User: What chemical problem does a binder face on the small ribosomal subunit protein uS17 from Thermoprotei? The starting point is a helical minibinder.

Target: MEVKNIGIPHVLPPASVCDDPLCPWHGHLKVRLKLLEVTVEKVRMHKAAVVIHEWLHYIRKYNRYERRRKRMRVRVPECIEVKPGDKVIIAETRPLSKTIAWVVIGKKEDVVEWKAKHETLQA

Starting binder: DSEREYRRMQMERIAENARKSSPALARELLRVLRSRRARRELRRELRRIARENRALAFNVMYFVMHYGYYDPSRADEGIDELLRFLEEKLAGQ

In silico complex, binder last:
Amino acid sequence: MEVKNIGIPHVLPPASVCDDPLCPWHGHLKVRLKLLEVTVEKVRMHKAAVVIHEWLHYIRKYNRYERRRKRMRVRVPECIEVKPGDKVIIAETRPLSKTIAWVVIGKKEDVVEWKAKHETLQA
Amino acid sequence: DSEREYRRMQMERIAENARKSSPALARELLRVLRSRRARRELRRELRRIARENRALAFNVMYFVMHYGYYDPSRADEGIDELLRFLEEKLAGQ
Repeated sequence: MEVKNIGIPHVLPPASVCDDPLCPWHGHLKVRLKLLEVTVEKVRMHKAAVVIHEWLHYIRKYNRYERRRKRMRVRVPECIEVKPGDKVIIAETRPLSKTIAWVVIGKKEDVVEWKAKHETLQA
Repeated sequence: DSEREYRRMQMERIAENARKSSPALARELLRVLRSRRARRELRRELRRIARENRALAFNVMYFVMHYGYYDPSRADEGIDELLRFLEEKLAGQ
């Protein structure tokens, strides 16, 4: 039984196991440290999904923020079930197709919340 | 502290999986974790468990192999922590 470190701290391994060769947890796909929290918009066949990434862009000239958003196509490993509306963490990968260079590594609920804990640390 | 919370979440996931397994498999996992001799053959022992529950075996191995932020010299410490946690959480079975 081969178990590898995916290189991403504080993301729980999936509760199930799969045989997908492009699973970052159970297969051979390597992921990069570039991570995004995105919302699943649509689930497609062949282990793919359309997700929405939103962020705030500061405009220095006008001293204000604009909401930016884009739709992205991402791979979903077999061991991670997603539905429209779910918040997931995706990691950048090598191009898997012309339109896919990201893979879901976990749902937001499987990520340890760093921000709240750091705000409560007392030395 | 963030590492401690992460470890707790991992152990909760393992405990839940063990509860959903057969009582015999949960007892076998505990036997493996208690035994110093079985620990030296941990991969072999977990391959046996994987025949019945691959996810349980995978997540136990992942926890132990990457304890202390991927420090393999602390594997026995990880096993001890997991054992104490599982003995507490499975005592009501």

Reply: The site consists of loops, where hydrophobic side chains lie among acidic residues and exposed backbone groups. A binder has to cover the greasy patches without leaving polar atoms buried and unpaired. Every structure and binding outcome here is computed, with nothing measured. Each candidate is compared with the template, meaning the best design so far.

User: The first candidate has Arg54Gln and Met61Ile. Binder Arg54 lies against target Val17 and forms a salt bridge with Asp19, while binder Met61 touches target Met1 and Val3. What happens?

Reply: The pair is predicted to impair binding severely, and no reliable complex emerges. Glutamine cannot keep the charge pairing, and branched isoleucine may fit poorly where flexible methionine sits. Either swap could be responsible.

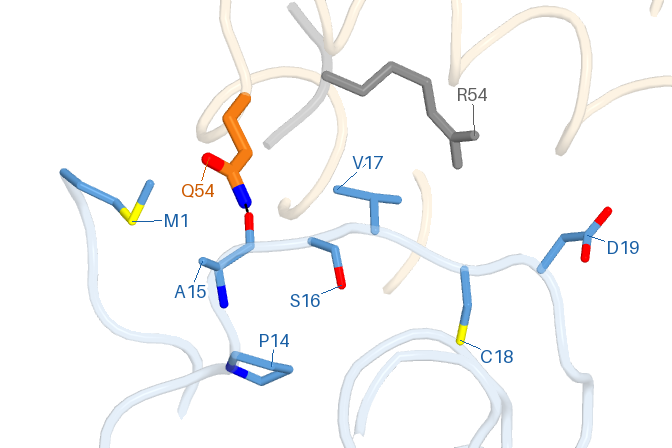
Arg54Gln near target Val17 and Asp19, with the old side chain gray, the new one orange and target residues blue. Only one of the repeated predictions is pictured each time, with dashes for its possible hydrogen bonds; only those that persist from model to model count as bonds in the text.

User: What about Ser2Lys with Tyr62Gln? Binder Ser2 only grazes the target around His10 and Val112, and binder Tyr62 rests on target Val3, Pro13 and Trp25.

Reply: The predicted effect is strongly negative, leaving the binder's placement uncertain. Losing an aromatic ring from that hydrophobic cluster seems the likelier cause, though the swaps are not separated.

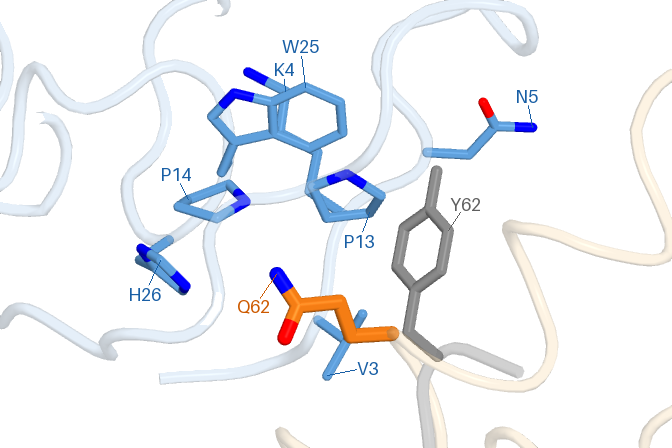
Tyr62Gln beside target Val3, Pro13 and Trp25.

User: Next come Arg13Glu and Asn59Asp. Binder Arg13 touches target Leu12 and Ala15, hydrogen-bonds to the Pro13 backbone and pairs with Asp110. Binder Asn59 hydrogen-bonds to the backbone of target Pro14.

Reply: Together they are predicted to destabilize the complex greatly, and no dependable pose remains. Glutamate would repel target Asp110, and aspartate cannot donate a hydrogen bond to a proline carbonyl, so both are plausible causes.

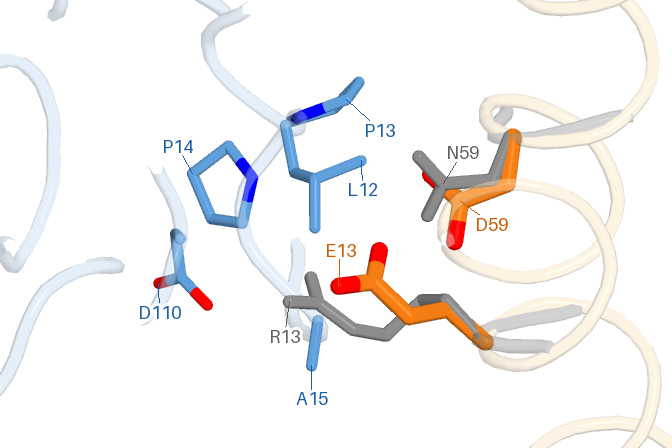
Arg13Glu and Asn59Asp with target Leu12, Pro13, Pro14 and Asp110.

User: How does Arg13Phe fare alongside Leu46Val? The arginine has those same partners, and binder Leu46 just brushes target Met1.

Reply: This candidate is predicted to impair binding heavily, with no convincing docked arrangement. Phenylalanine could cover a leucine but offers neither charge nor a hydrogen bond donor. A contribution from Leu46Val remains possible.

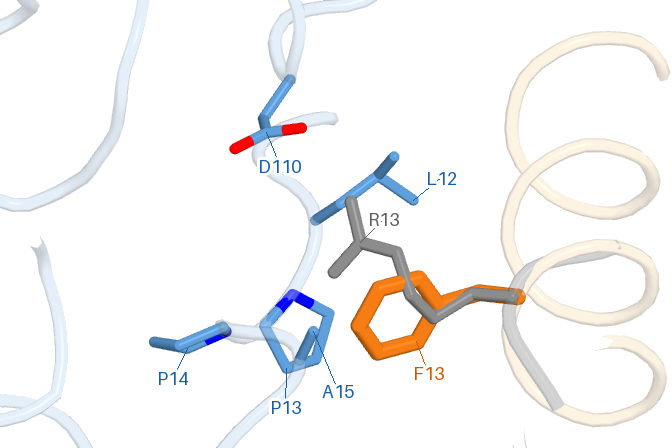
Arg13Phe among target Leu12, Pro13, Ala15 and Asp110.

User: And Arg13Asn with Met61His? These replace the binder's partner for target Asp110 and its methionine against target Met1 and Val3.

Reply: Here the predicted effect is very negative, and the model cannot settle on a pose. Asparagine is neutral and probably too short to span the arginine's contacts, while histidine brings polarity to a greasy spot. Their shares are unknown.

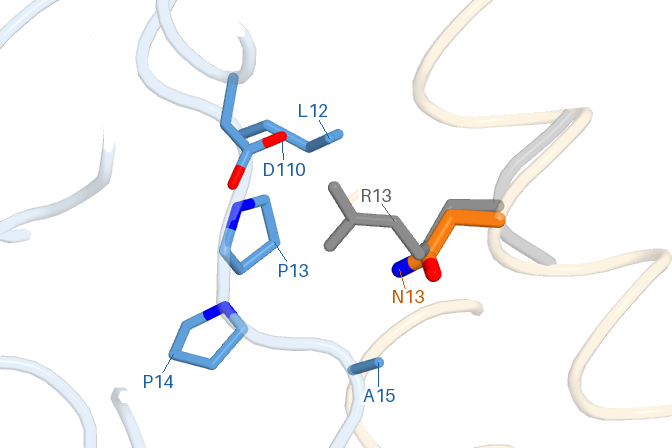
Arg13Asn facing target Leu12, Pro13 and Asp110.

User: What does Arg13Ile do alone, at the position linking the target's Leu12, Pro13 backbone and Asp110?

Reply: It is predicted to destabilize the complex sharply, with no trustworthy pose. This isolates binder position 13. Arginine probably suits it because its long stem lies along hydrophobic residues while its charged tip satisfies polar partners, a combination none of the replacements offers.

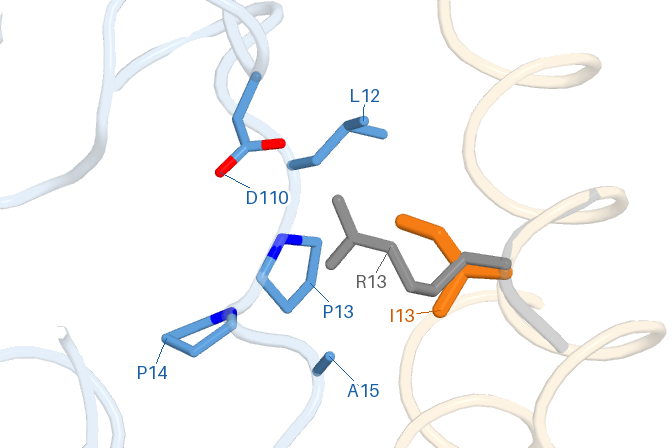
Arg13Ile with target Leu12, Pro13, Ala15 and Asp110.

User: Now take Ala55Gly and Met65Ile. Binder Ala55 sits against target Ser16, and binder Met65 against target Val3.

Reply: The pair is predicted to improve binding and becomes the template. Binder Gly55 only skims target Ala15 and Val17, Ile65 keeps the Val3 contact, and binder Tyr70 stops packing against target Asn5. Removing a methyl group might ease crowding, or isoleucine might fit Val3 more snugly, but the contacts show no clear reason for the gain.

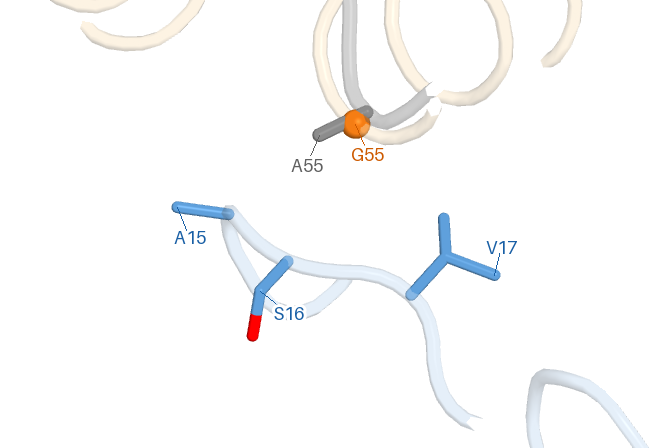
Ala55Gly next to target Ala15, Ser16 and Val17.

User: On that template, what about Arg47Leu with Met61Ile? Binder Arg47 hardly reaches target Met1, and binder Met61 now rests on target Val3.

Reply: A large negative effect is predicted, without a credible pose. Met61Ile has now appeared in two such candidates, which suggests that branching near the backbone fits badly here, although another swap accompanies it each time.

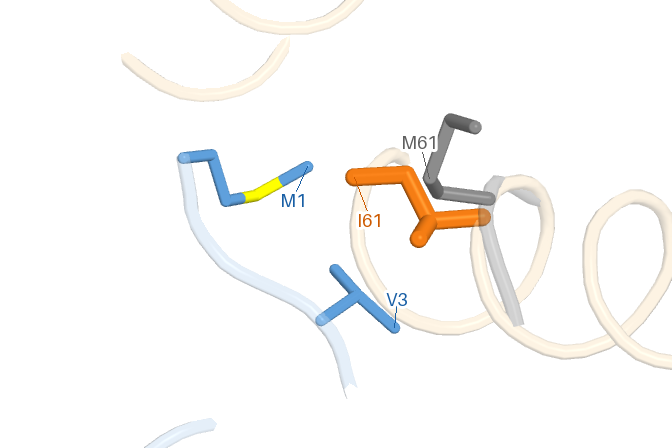
Met61Ile near target Met1 and Val3.

User: The next swap is Phe58Leu. The binder's ring contacts target Val3, Val17 and His26.

Reply: This single change is predicted to impair binding drastically, and the pose becomes unreliable. Leucine is also hydrophobic, so the position probably needs the reach and flat face of a ring to join these separate stretches of the target.

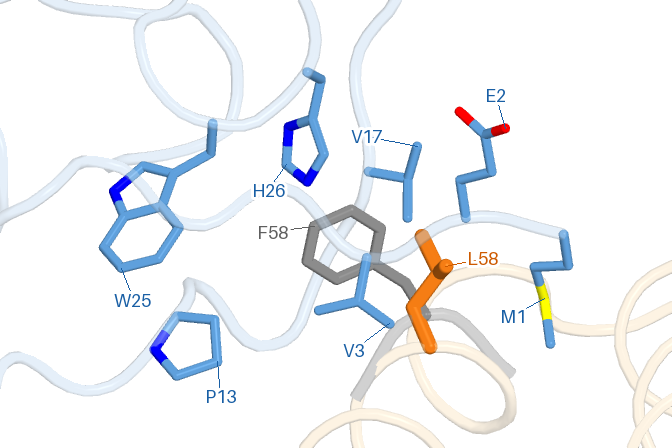
Phe58Leu surrounded by target Val3, Val17, Trp25 and His26.

User: Consider Ser2Glu with Arg13Phe. Binder Ser2 lightly touches target His10, Val112 and Glu113, and binder Arg13 still holds the target's Pro13 backbone and Asp110.

Reply: They are predicted to destabilize the complex badly, and no well-defined pose results. Losing the arginine could account for that, given Arg13Ile, so little can be inferred about glutamate at binder position 2.

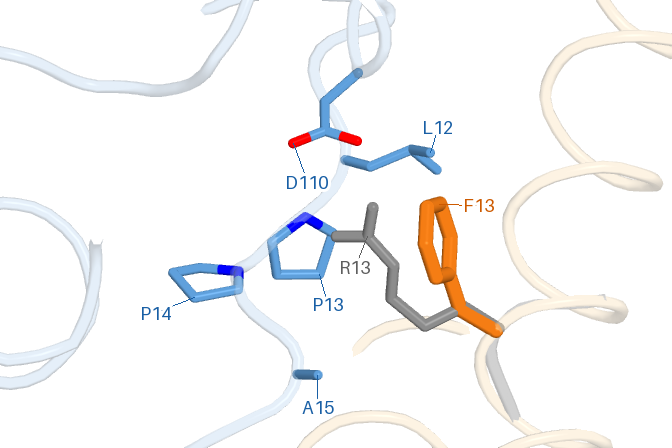
Arg13Phe alongside target Leu12, Pro13 and Asp110.

User: What of Glu5Leu, Met9Trp and Met61Trp together? Binder Glu5 touches target Val112, Met9 touches target Leu12 and Val112, and Met61 touches target Val3.

Reply: The predicted effect is steeply negative, with the binder's position unresolved. Bulky, rigid tryptophans may crowd spaces that methionines can bend to fit, but no one swap can be singled out.

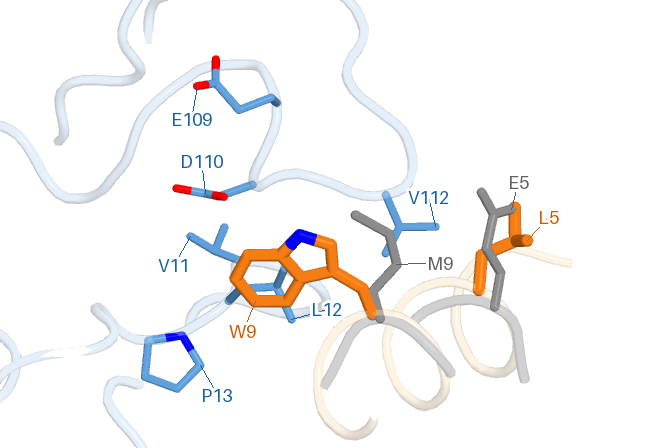
Met9Trp and Glu5Leu near target Leu12 and Val112.

User: And Gln10Met, where the binder's glutamine lies against target Leu12?

Reply: That swap is predicted to stabilize the complex, and it is carried forward. Methionine touches the same leucine. It likely helps by presenting a nonpolar side chain of similar length in place of an amide that prefers water.

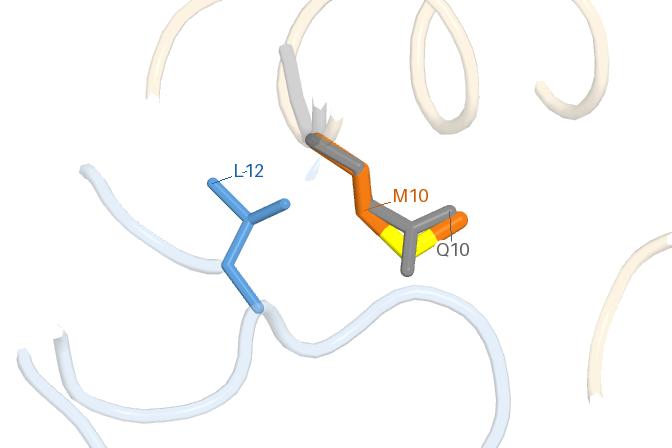
Gln10Met beside target Leu12.

User: Then there are Asn17Leu and Ala57Ile. Binder Asn17 hydrogen-bonds to the backbone of target Ala15, and binder Ala57 touches target Met1.

Reply: The predicted effect is positive, so both join the template. Binder Leu17 gives up the hydrogen bond and only brushes target Ala15, while Ile57 has no persistent target contact. However, binder Phe58 now also meets target Pro13 and Trp25. The benefit may come indirectly from better seating of that ring, and neither swap can take sole credit.

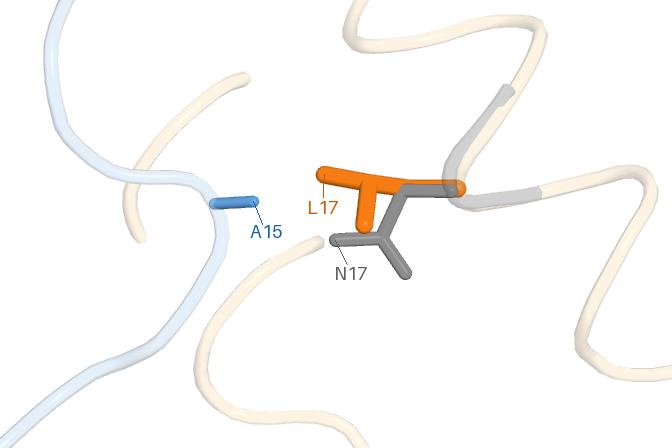
Asn17Leu next to target Ala15.

User: How about Tyr62Asp? In this template the binder's tyrosine contacts target Val3, Lys4, Asn5, Pro13 and Trp25, and hydrogen-bonds to the Ile6 backbone.

Reply: It is predicted to impair binding profoundly, and no secure pose is found. Aspartate would put a short, charged group where a ring covers hydrophobic surface. This agrees with the Tyr62Gln candidate, since neither replacement supplies an aromatic face with a hydroxyl at its far end.

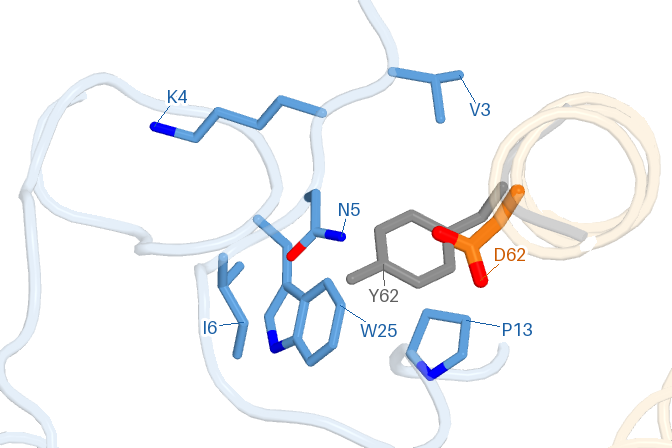
Tyr62Asp among target Val3, Asn5, Ile6, Pro13 and Trp25.

User: Another candidate combines Tyr6Leu and Asn59Leu. Binder Tyr6 lies on target His10, Val11, Leu12 and Val112 and hydrogen-bonds to the Val11 backbone. Binder Asn59 bonds to the backbone of target Pro14.

Reply: These are predicted to destabilize the complex markedly. Binder Leu6 retains target His10, Leu12 and Val112, and Leu59 touches target Pro13, but both backbone hydrogen bonds disappear. Binder Phe58 also loses target Trp25, and binder Tyr62 loses target Lys4 and Asn5. The polar groups may hold the loop in register, though their separate roles are unresolved.

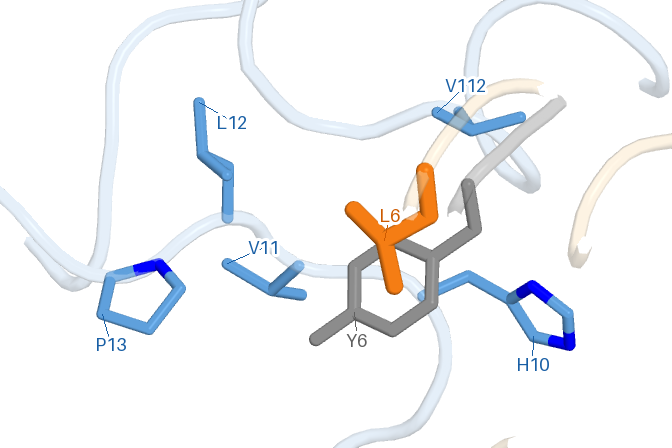
Tyr6Leu against target His10, Val11, Leu12 and Val112.

User: What follows from Glu41Arg, Tyr69Leu and Ala75Val? Binder Tyr69 rests on target Asn5, and the other two make no lasting target contact.

Reply: The trio is predicted to improve binding and is kept. Binder Leu69 still touches target Asn5, Arg41 and Val75 have no stable target partners, and binder Met61 regains target Met1. A small shift in helix packing is possible, but the contacts do not identify which swap helps.

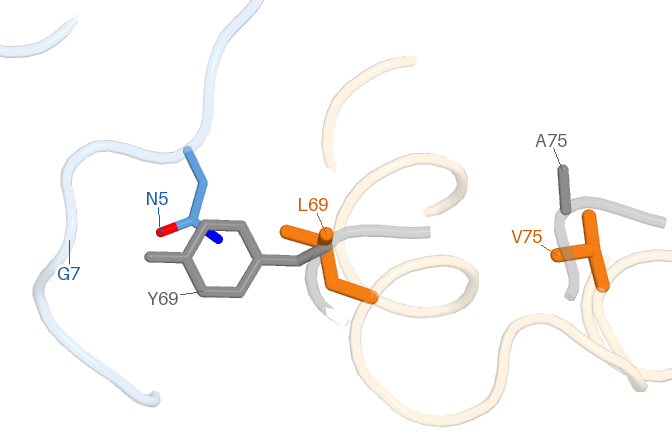
Tyr69Leu and Ala75Val with target Asn5 and Gly7.

User: Which design is best overall?

Reply: That last candidate, which has a confidently modelled interface and is predicted to bind far better than the start. It carries Gln10Met, Asn17Leu, Glu41Arg, Ala55Gly, Ala57Ile, Met65Ile, Tyr69Leu and Ala75Val.

Final binder: DSEREYRRMMMERIAELARKSSPALARELLRVLRSRRARRRLRRELRRIARENRGLIFNVMYFVIHYGLYDPSRVDEGIDELLRFLEEKLAGQ

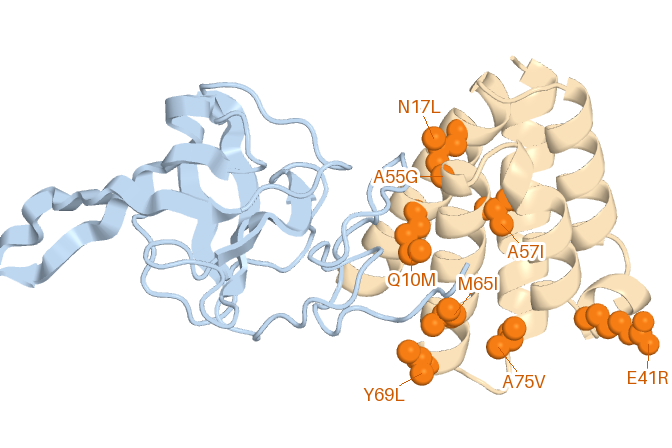
The whole final complex, with the target pale blue, the binder pale orange and side chains that differ from the start as orange spheres.

User: So what does this target want from a binder?

Reply: The predictions most clearly favor three binder residues, each supported by a lone swap. Arg13 supplies a long, positive side chain for the target's Asp110 and Pro13 backbone. Phe58 and Tyr62 set aromatic rings against target Val3, Pro13 and Trp25, with the tyrosine also bonding to the Ile6 backbone.

Combined swaps give weaker support for keeping binder Tyr6 and Asn59 as backbone hydrogen bond partners, Arg54 opposite target Asp19, and flexible methionines at binder positions 9 and 61.

Around that core, the predictions lean toward nonpolar side chains. Methionine at binder position 10 helps on its own, although its Leu12 contact is not evident in the final model. There, binder Leu17, Ile57, Ile65 and Leu69 rest on target Ala15, Met1, Val3 and Asn5 respectively, each having arrived with other swaps.

What the predictions disfavor is shrinking the central rings, placing acids at binder positions 13 or 62, and trading the core's salt bridges or backbone hydrogen bonds for hydrophobic bulk.